The starting design is an 85-residue minibinder whose N-terminal loop and four helices sit against loops of a DivIVA domain-containing protein from Ornithinimicrobium.

Target sequence: MSDHEIPTVPVPEGVSETDLPTPGEFPTTRVHRGYATDQVDDLIEDVFEAVRTGEPAPEIAQVTFTGTLLTKGYEEGPVDAYLDQLSEAVGQEPTPEAE

Starting design: PPPLPANIPAFAAMIAKMSDAELKEEFKDYLDDALEELPKNLDVPFLEETVKDLKILAKKNPKKAPIIKDFIRRLEKIIKIAKAQ

Predicted structure:
């Protein structure tokens, strides 16, 4: 709970769920550095839910995902690129690692 | 930001519940994935971290340690091939 507590920020006026980029299927790997798939999926669902309900959304730039050992994770690059698009769509600053 | 370290206790528990045959098959599939990435795309720093974590796992599970150590040896050979490129 404490390590997973993510600050939330209000969603700007006029943003609807249909304005959010659709996540495709991210490529997976277990022999490259990757993100835990359940954590990525949960963040995306939380953002969509927040927009759907009009609640404050998780601040995407503050999320840190767990790495994987032996199991497949999502490749970092495609996840980072998608989350930059999602941040922009919900009026948040892009992540520092978007560069 | 960089991901948090892998959850070694959770993976130790998973491995302890697997049969020897299941574990060997999982390790074989991992090695096949790594071999497919040779020589150009292998993530050597990540595999070196994986070897470090596997050594911790072998100490936590003496019953599976011979299977884990054999996997480590095979991974280290793959890493050596990648570094020779």
């Amino acid at each position: 709970m404490s390590d997973h507590e993510i600050p939330t920020v209000p969603v700007p006026e006029g943003v609807s769920e249909t304005d959010l980029p659709t996540p495709g299927e991210f490529p997976t790997t277990r022999v490259h550095r990757g993100y835990a798939t359940d954590q990525v999926d949960d963040l995306i669902e939380d953002v969509f839910e927040a927009v759907r309900t009009g609640e404050p959304a998780p601040e995407i730039a503050q999320v840190t995902f767990t790495g994987t050992l032996l199991t497949k994770g999502y490749e970092e690059g495609p996840v980072d690129a998608y989350l930059d698009q999602l941040s922009e769509a919900v009026g948040q600053e892009p992540t520092p690692e978007a560069e | 930001p960089p991901p948090l370290p892998a959850n070694i206790p959770a993976f130790a528990a998973m491995i302890a519940k697997m049969s020897d045959a299941e574990l060997k098959e999982e390790f074989k599939d991992y090695l096949d994935d790594a071999l497919e990435e040779l020589p150009k795309n292998l993530d050597v720093p990540f595999l070196e971290e994986t070897v470090k974590d596997l050594k911790i796992l072998a100490k936590k599970n003496p019953k599976k340690a011979p299977i884990i150590k054999d996997f480590i040896r095979r991974l280290e050979k793959i890493i050596k091939i990648a570094k020779a490129q």

The backbone of binder L4 hydrogen-bonds to those of target F65 and G67. Largely nonpolar binder side chains surround target L69 and L70, while acidic and aromatic ones meet the target loop from R30 to R33. All structures and binding outcomes here are predicted from modeled complexes, not measured. Each round compares a variant with the parent sequence, the best design so far.

## Round 1: E49→D

Binder E49, in helix 3, forms a salt bridge with target R33. In this model, E49→D appears to leave the binder no better or worse at binding the target. The shorter aspartate still reaches the arginine, which may explain the tie. The parent sequence keeps E49.

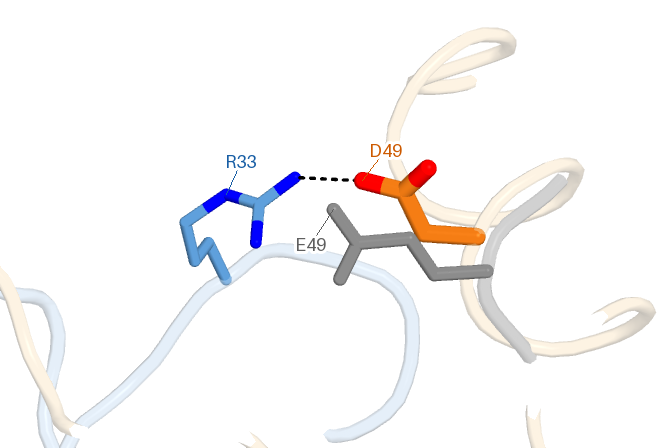
E49→D beside target R33, with the old side chain gray, the new one orange and target residues blue. Only one of the repeated predictions is pictured each time, with dashes for its possible hydrogen bonds; the discussion ignores those that don't recur across predictions.

## Round 2: A6→P

A6, in the binder's N-terminal loop, rests against target L69. Once A6→P is introduced, the design is predicted to become a tighter binder. Proline covers target G67 and T68 as well as L69, and its ring may also stiffen the loop. The substitution is carried forward.

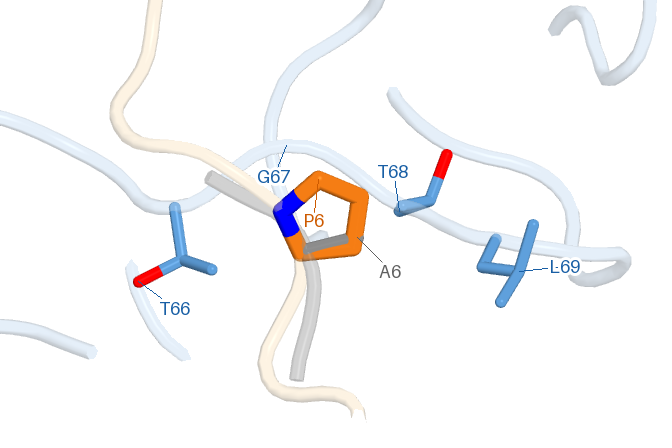
A6→P beside target T66, G67, T68 and L69.

## Round 3: E26→K/F46→V/L57→S

Binder E26, in helix 2, pairs with target R30. In helix 3, F46 lies against target V31, H32 and R33, and L57 grazes target L69 and L70. In simulations of the complex, this variant is predicted to bind far less favorably than the parent sequence and is dropped. No reliable pose emerges. Charge repulsion and lost nonpolar bulk are plausible causes, but their effects cannot be separated.

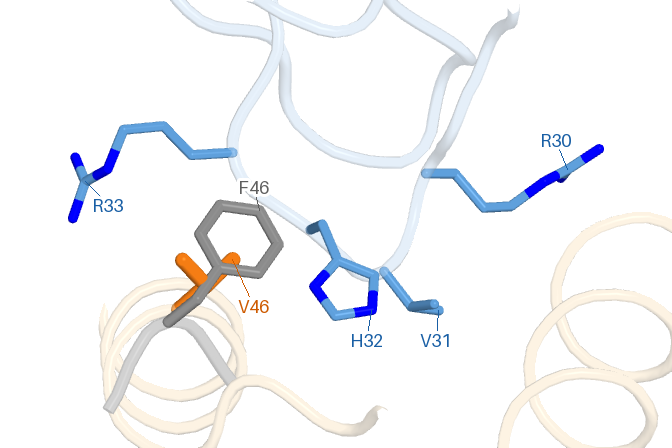
F46→V, overlaid on the parent's pose, with target R30 to R33.

## Round 4: F27→W

Binder F27, in helix 2, contacts target L70. F27→W is a large predicted loss for binding, so F27 stays. The variant cannot be placed on the target with confidence. The larger indole probably does not fit the space around this leucine.

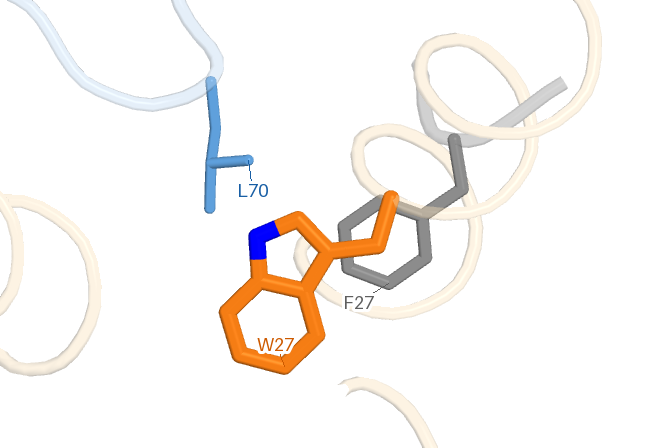
F27→W beside target L70.

## Round 5: P5→Q/E26→M/Y30→Q

Binder loop residue P5 brushes target T66, and binder E26 pairs with target R30. Y30, in helix 2, hydrogen-bonds to the backbone of target R30 and contacts R30, V31 and L70. In this model, the three substitutions appear to leave the binder much worse at binding, and none is kept. The bound arrangement is uncertain. Losing a ring that spans two target loops may matter, though that change is not isolated.

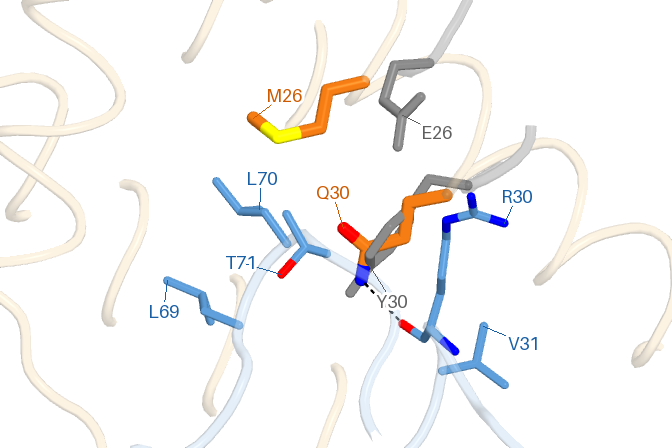
Y30→Q and E26→M near target R30, V31 and L69 to T71.

## Round 6: F11→Y

Binder F11, in helix 1, lies against target L69 and T71. With F11→Y in place, the design is expected to bind more tightly, and it becomes the parent sequence. Tyrosine keeps both contacts, reaches target L70, and hydrogen-bonds to target T71 and the L69 backbone. Binder T50 also settles against target L69. The added hydroxyl likely helps by satisfying polar groups at the edge of the nonpolar patch.

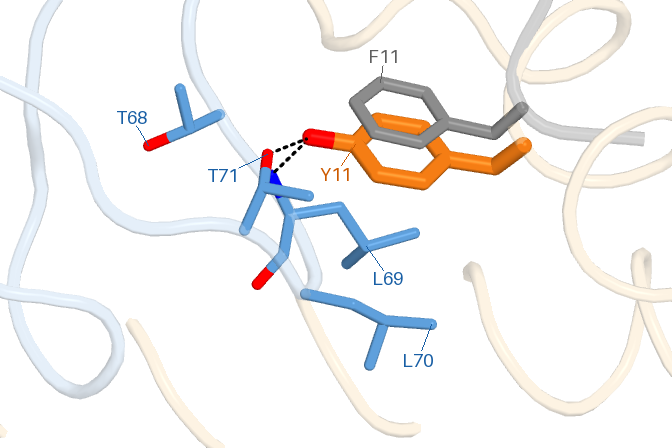
F11→Y beside target T68 to T71.

## Round 7: L4→Q

Binder loop residue L4 touches target T64 and pairs its backbone with target F65 and G67. In simulations, the L4→Q variant is predicted to bind about as favorably as the parent sequence, which stays unchanged. Glutamine preserves these interactions, although binder P3 and D33 lose some packing. The position probably works mainly through its backbone.

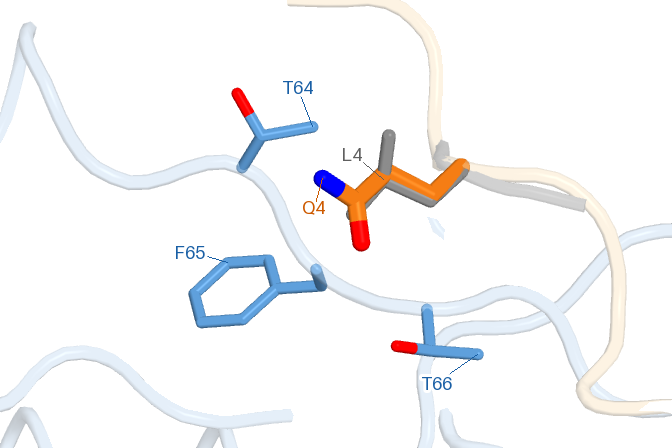
L4→Q beside target T64, F65 and T66.

## Round 8: E49→T/L57→A/F71→Q

Binder E49 pairs with target R33, binder L57 skims target L69, and F71, in binder helix 4, contacts target L70. The combination is a large computed loss for binding and is discarded. It yields no dependable pose. Removing two large nonpolar side chains may damage both the leucine-binding surface and the binder's core.

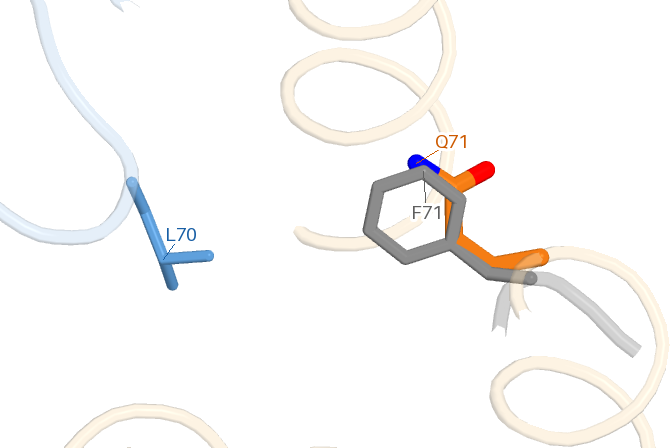
F71→Q beside target L70.

## Round 9: E49→D

This substitution returns in a parent sequence carrying P6 and Y11, where binder E49 still pairs with target R33. In this model, it appears to leave binding neither better nor worse, and it is not adopted. This time aspartate makes no stable target contact, suggesting that the salt bridge contributes little.

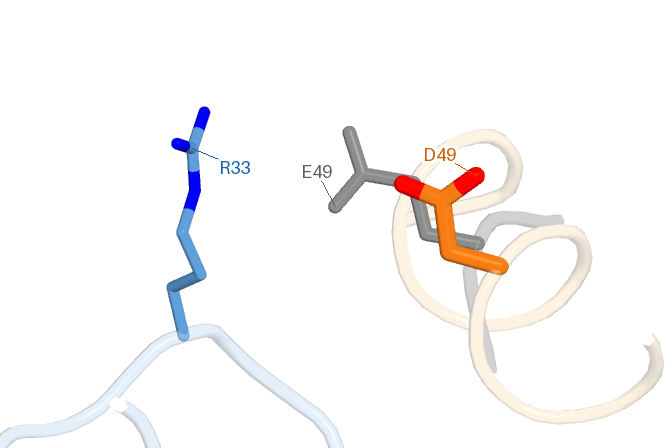
E49→D near target R33.

## Round 10: P1→K/I8→S/F46→L

The binder's terminal P1 lightly touches target Y35, V63 and T64, and I8, in helix 1, grazes target L69. Binder F46 covers target V31 to R33. Once these substitutions are introduced, the design is predicted to become a much weaker binder, and it is set aside. Its placement is unresolved. Leucine may be a poor replacement for the broad aromatic ring, but the other changes could also contribute.

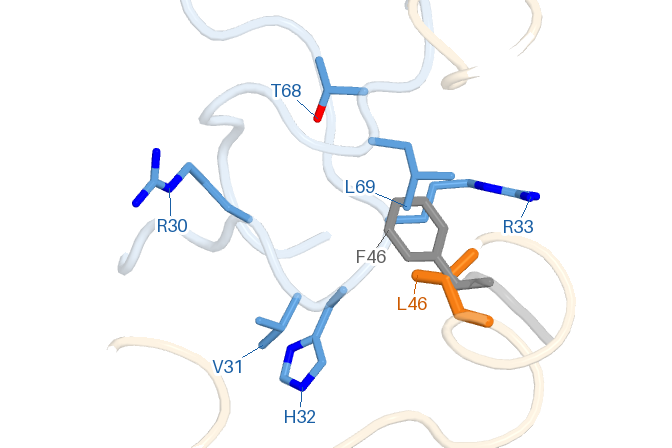
F46→L with target R30 to R33, T68 and L69.

## Round 11: P1→H/E26→F/Y30→E

Binder P1 has only glancing contacts, E26 pairs with target R30, and binder Y30 spans target R30, V31 and L70. In simulations, this variant is expected to bind less favorably than the parent sequence and is not kept.

Histidine hydrogen-bonds with target Y35, V63 and T64. Phenylalanine contacts target R30, L70 and T71, its backbone hydrogen-bonding to the arginine. Glutamate, however, touches only target R30, which loses its salt bridges to binder positions 26 and 33. Binder P6 also loses packing. Together, these losses seem to outweigh the new bonds.

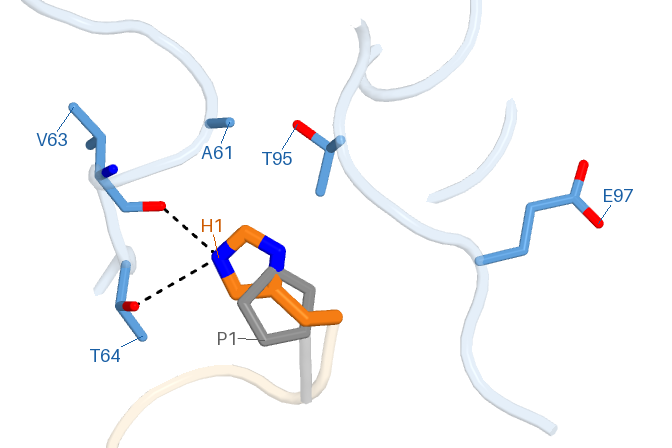
P1→H near target A61, V63, T64, T95 and E97.

## Round 12: P1→G/L54→S

Binder P1 sits loosely by target Y35, V63 and T64, while L54, in helix 3, contacts target L70. P1→G/L54→S is a predicted gain for binding, and both substitutions are carried forward. The glycine backbone hydrogen-bonds to target Y35, serine only brushes target L70, and binder D29 gains a salt bridge with target R30. A more flexible terminus may help, but neither substitution can be credited alone.

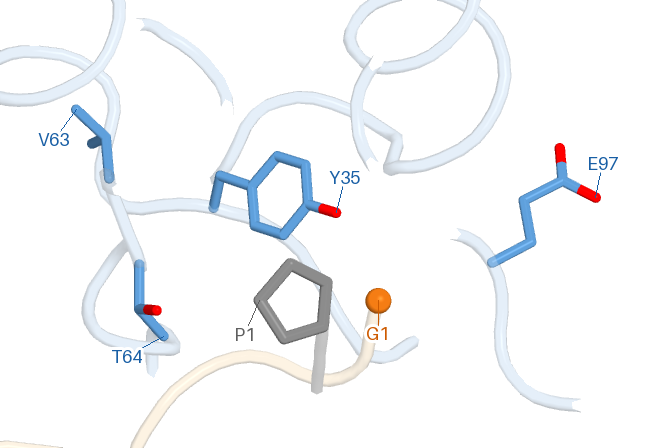
P1→G near target Y35, V63, T64 and E97.

## Round 13: E26→Y

Binder E26 now only skims target R30, L70 and T71. In this model, E26→Y appears to leave the binder worse at binding, so the parent sequence stands. Tyrosine lies against target L70 and T71 and hydrogen-bonds to their backbones, but binder D29 loses target R30, and binder P6 loses target G67. The bulky ring may cost its neighbors more than it adds.

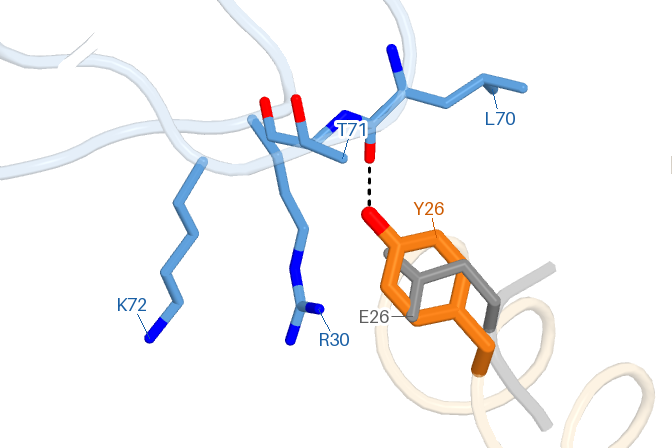
E26→Y beside target R30, L70, T71 and K72.

## Round 14: N41→D/T50→I

The backbone of binder loop residue N41 hydrogen-bonds to target H32, and T50, in helix 3, touches target L69. With both substitutions, the design becomes a weaker binder in the prediction and is dropped. Isoleucine keeps the leucine contact, but aspartate loses the hydrogen bond, and binder D43 no longer rests on target H32. A looser hold on that histidine may be responsible, despite contacts gained by binder E49 and L57.

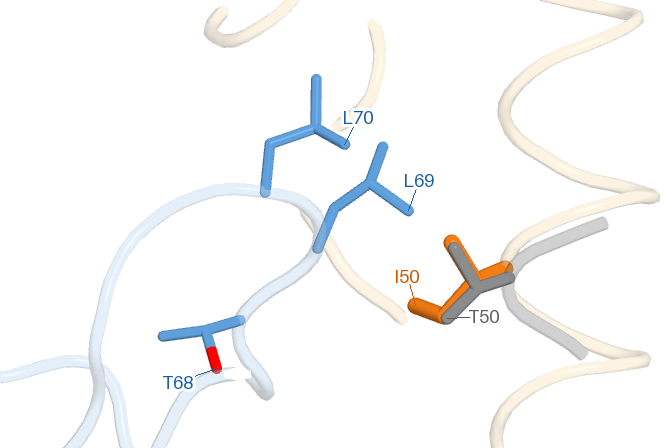
T50→I beside target T68, L69 and L70.

## Round 15: N7→D/E26→M/L47→I

Binder loop residue N7 grazes target T66, binder E26 sits loosely by target R30, L70 and T71, and L47, in helix 3, contacts target V31. In simulations, this variant is predicted to bind more favorably than the parent sequence and replaces it. Methionine rests on target L70, isoleucine keeps target V31, and aspartate stays peripheral. A flexible nonpolar chain may suit position 26, but its contribution is not isolated, and it also appears in round 5's poorly ranked combination.

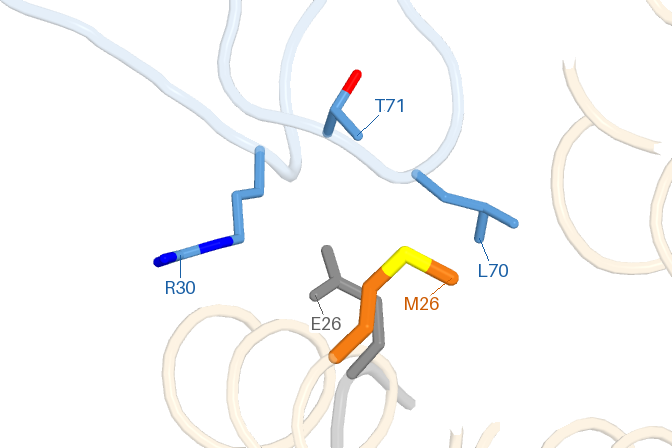
E26→M beside target R30, L70 and T71.

## Round 16: D33→W/F46→V

Binder D33, in helix 2, forms a salt bridge with target R30 and touches target V31. Binder F46 covers target V31 to R33. D33→W/F46→V is a large modeled loss for binding and is rejected. Tryptophan touches target R30 and V31 but cannot pair charges, while valine makes no lasting contact. Both changes plausibly loosen the same target loop.

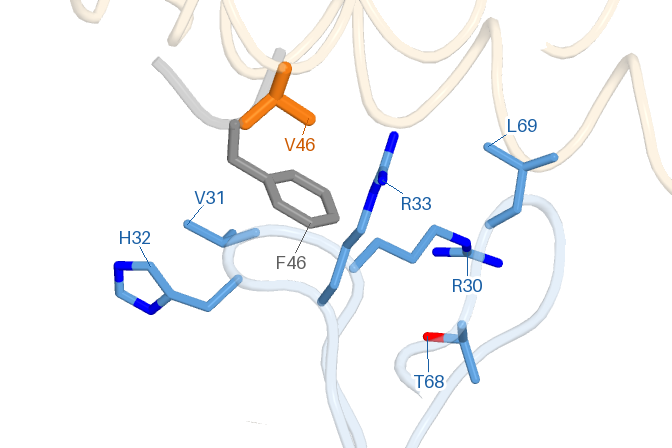
F46→V with target R30 to R33, T68 and L69.

## The final design and what the target favors

The best design overall comes from round 15. It carries P1→G/A6→P/N7→D/F11→Y/E26→M/L47→I/L54→S and is predicted to bind far better than the start, with a confidently modeled interface.

Final design: GPPLPPDIPAYAAMIAKMSDAELKEMFKDYLDDALEELPKNLDVPFIEETVKDSKILAKKNPKKAPIIKDFIRRLEKIIKIAKAQ

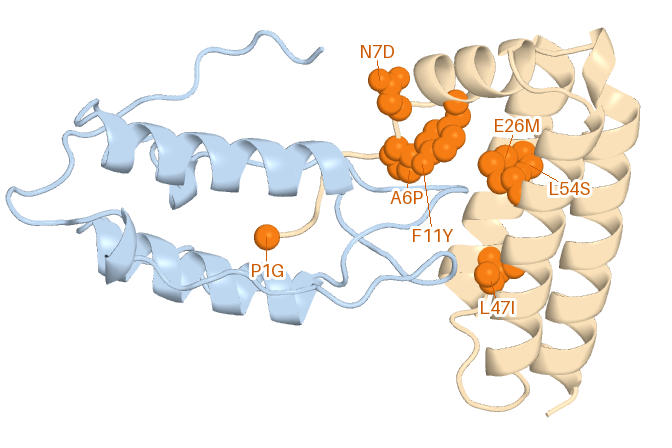
The final complex, with the target pale blue, the binder pale orange and side chains that differ from the start as orange spheres.

The predictions favor a mostly nonpolar surface around target L69 and L70, supplied by binder P6, Y11, M26, F27, Y30 and F71. Proline at 6 and a hydrogen-bonding aromatic at 11 have the clearest support, since each helps on its own. Along target R30 to R33, the favored design combines acids (binder D29, D33 and E37) with aromatic and aliphatic packing (binder Y30, F46 and I47). Binder positions 1 and 4 add backbone hydrogen bonds, while the salt bridge from position 49 appears dispensable.

The predictions argue against tryptophan at binder position 27 and tyrosine at 26, even though the latter adds hydrogen bonds. Every variant replacing binder Y30, F46 or F71 also ranks lower, so these rings seem worth keeping, although each is changed only alongside other residues.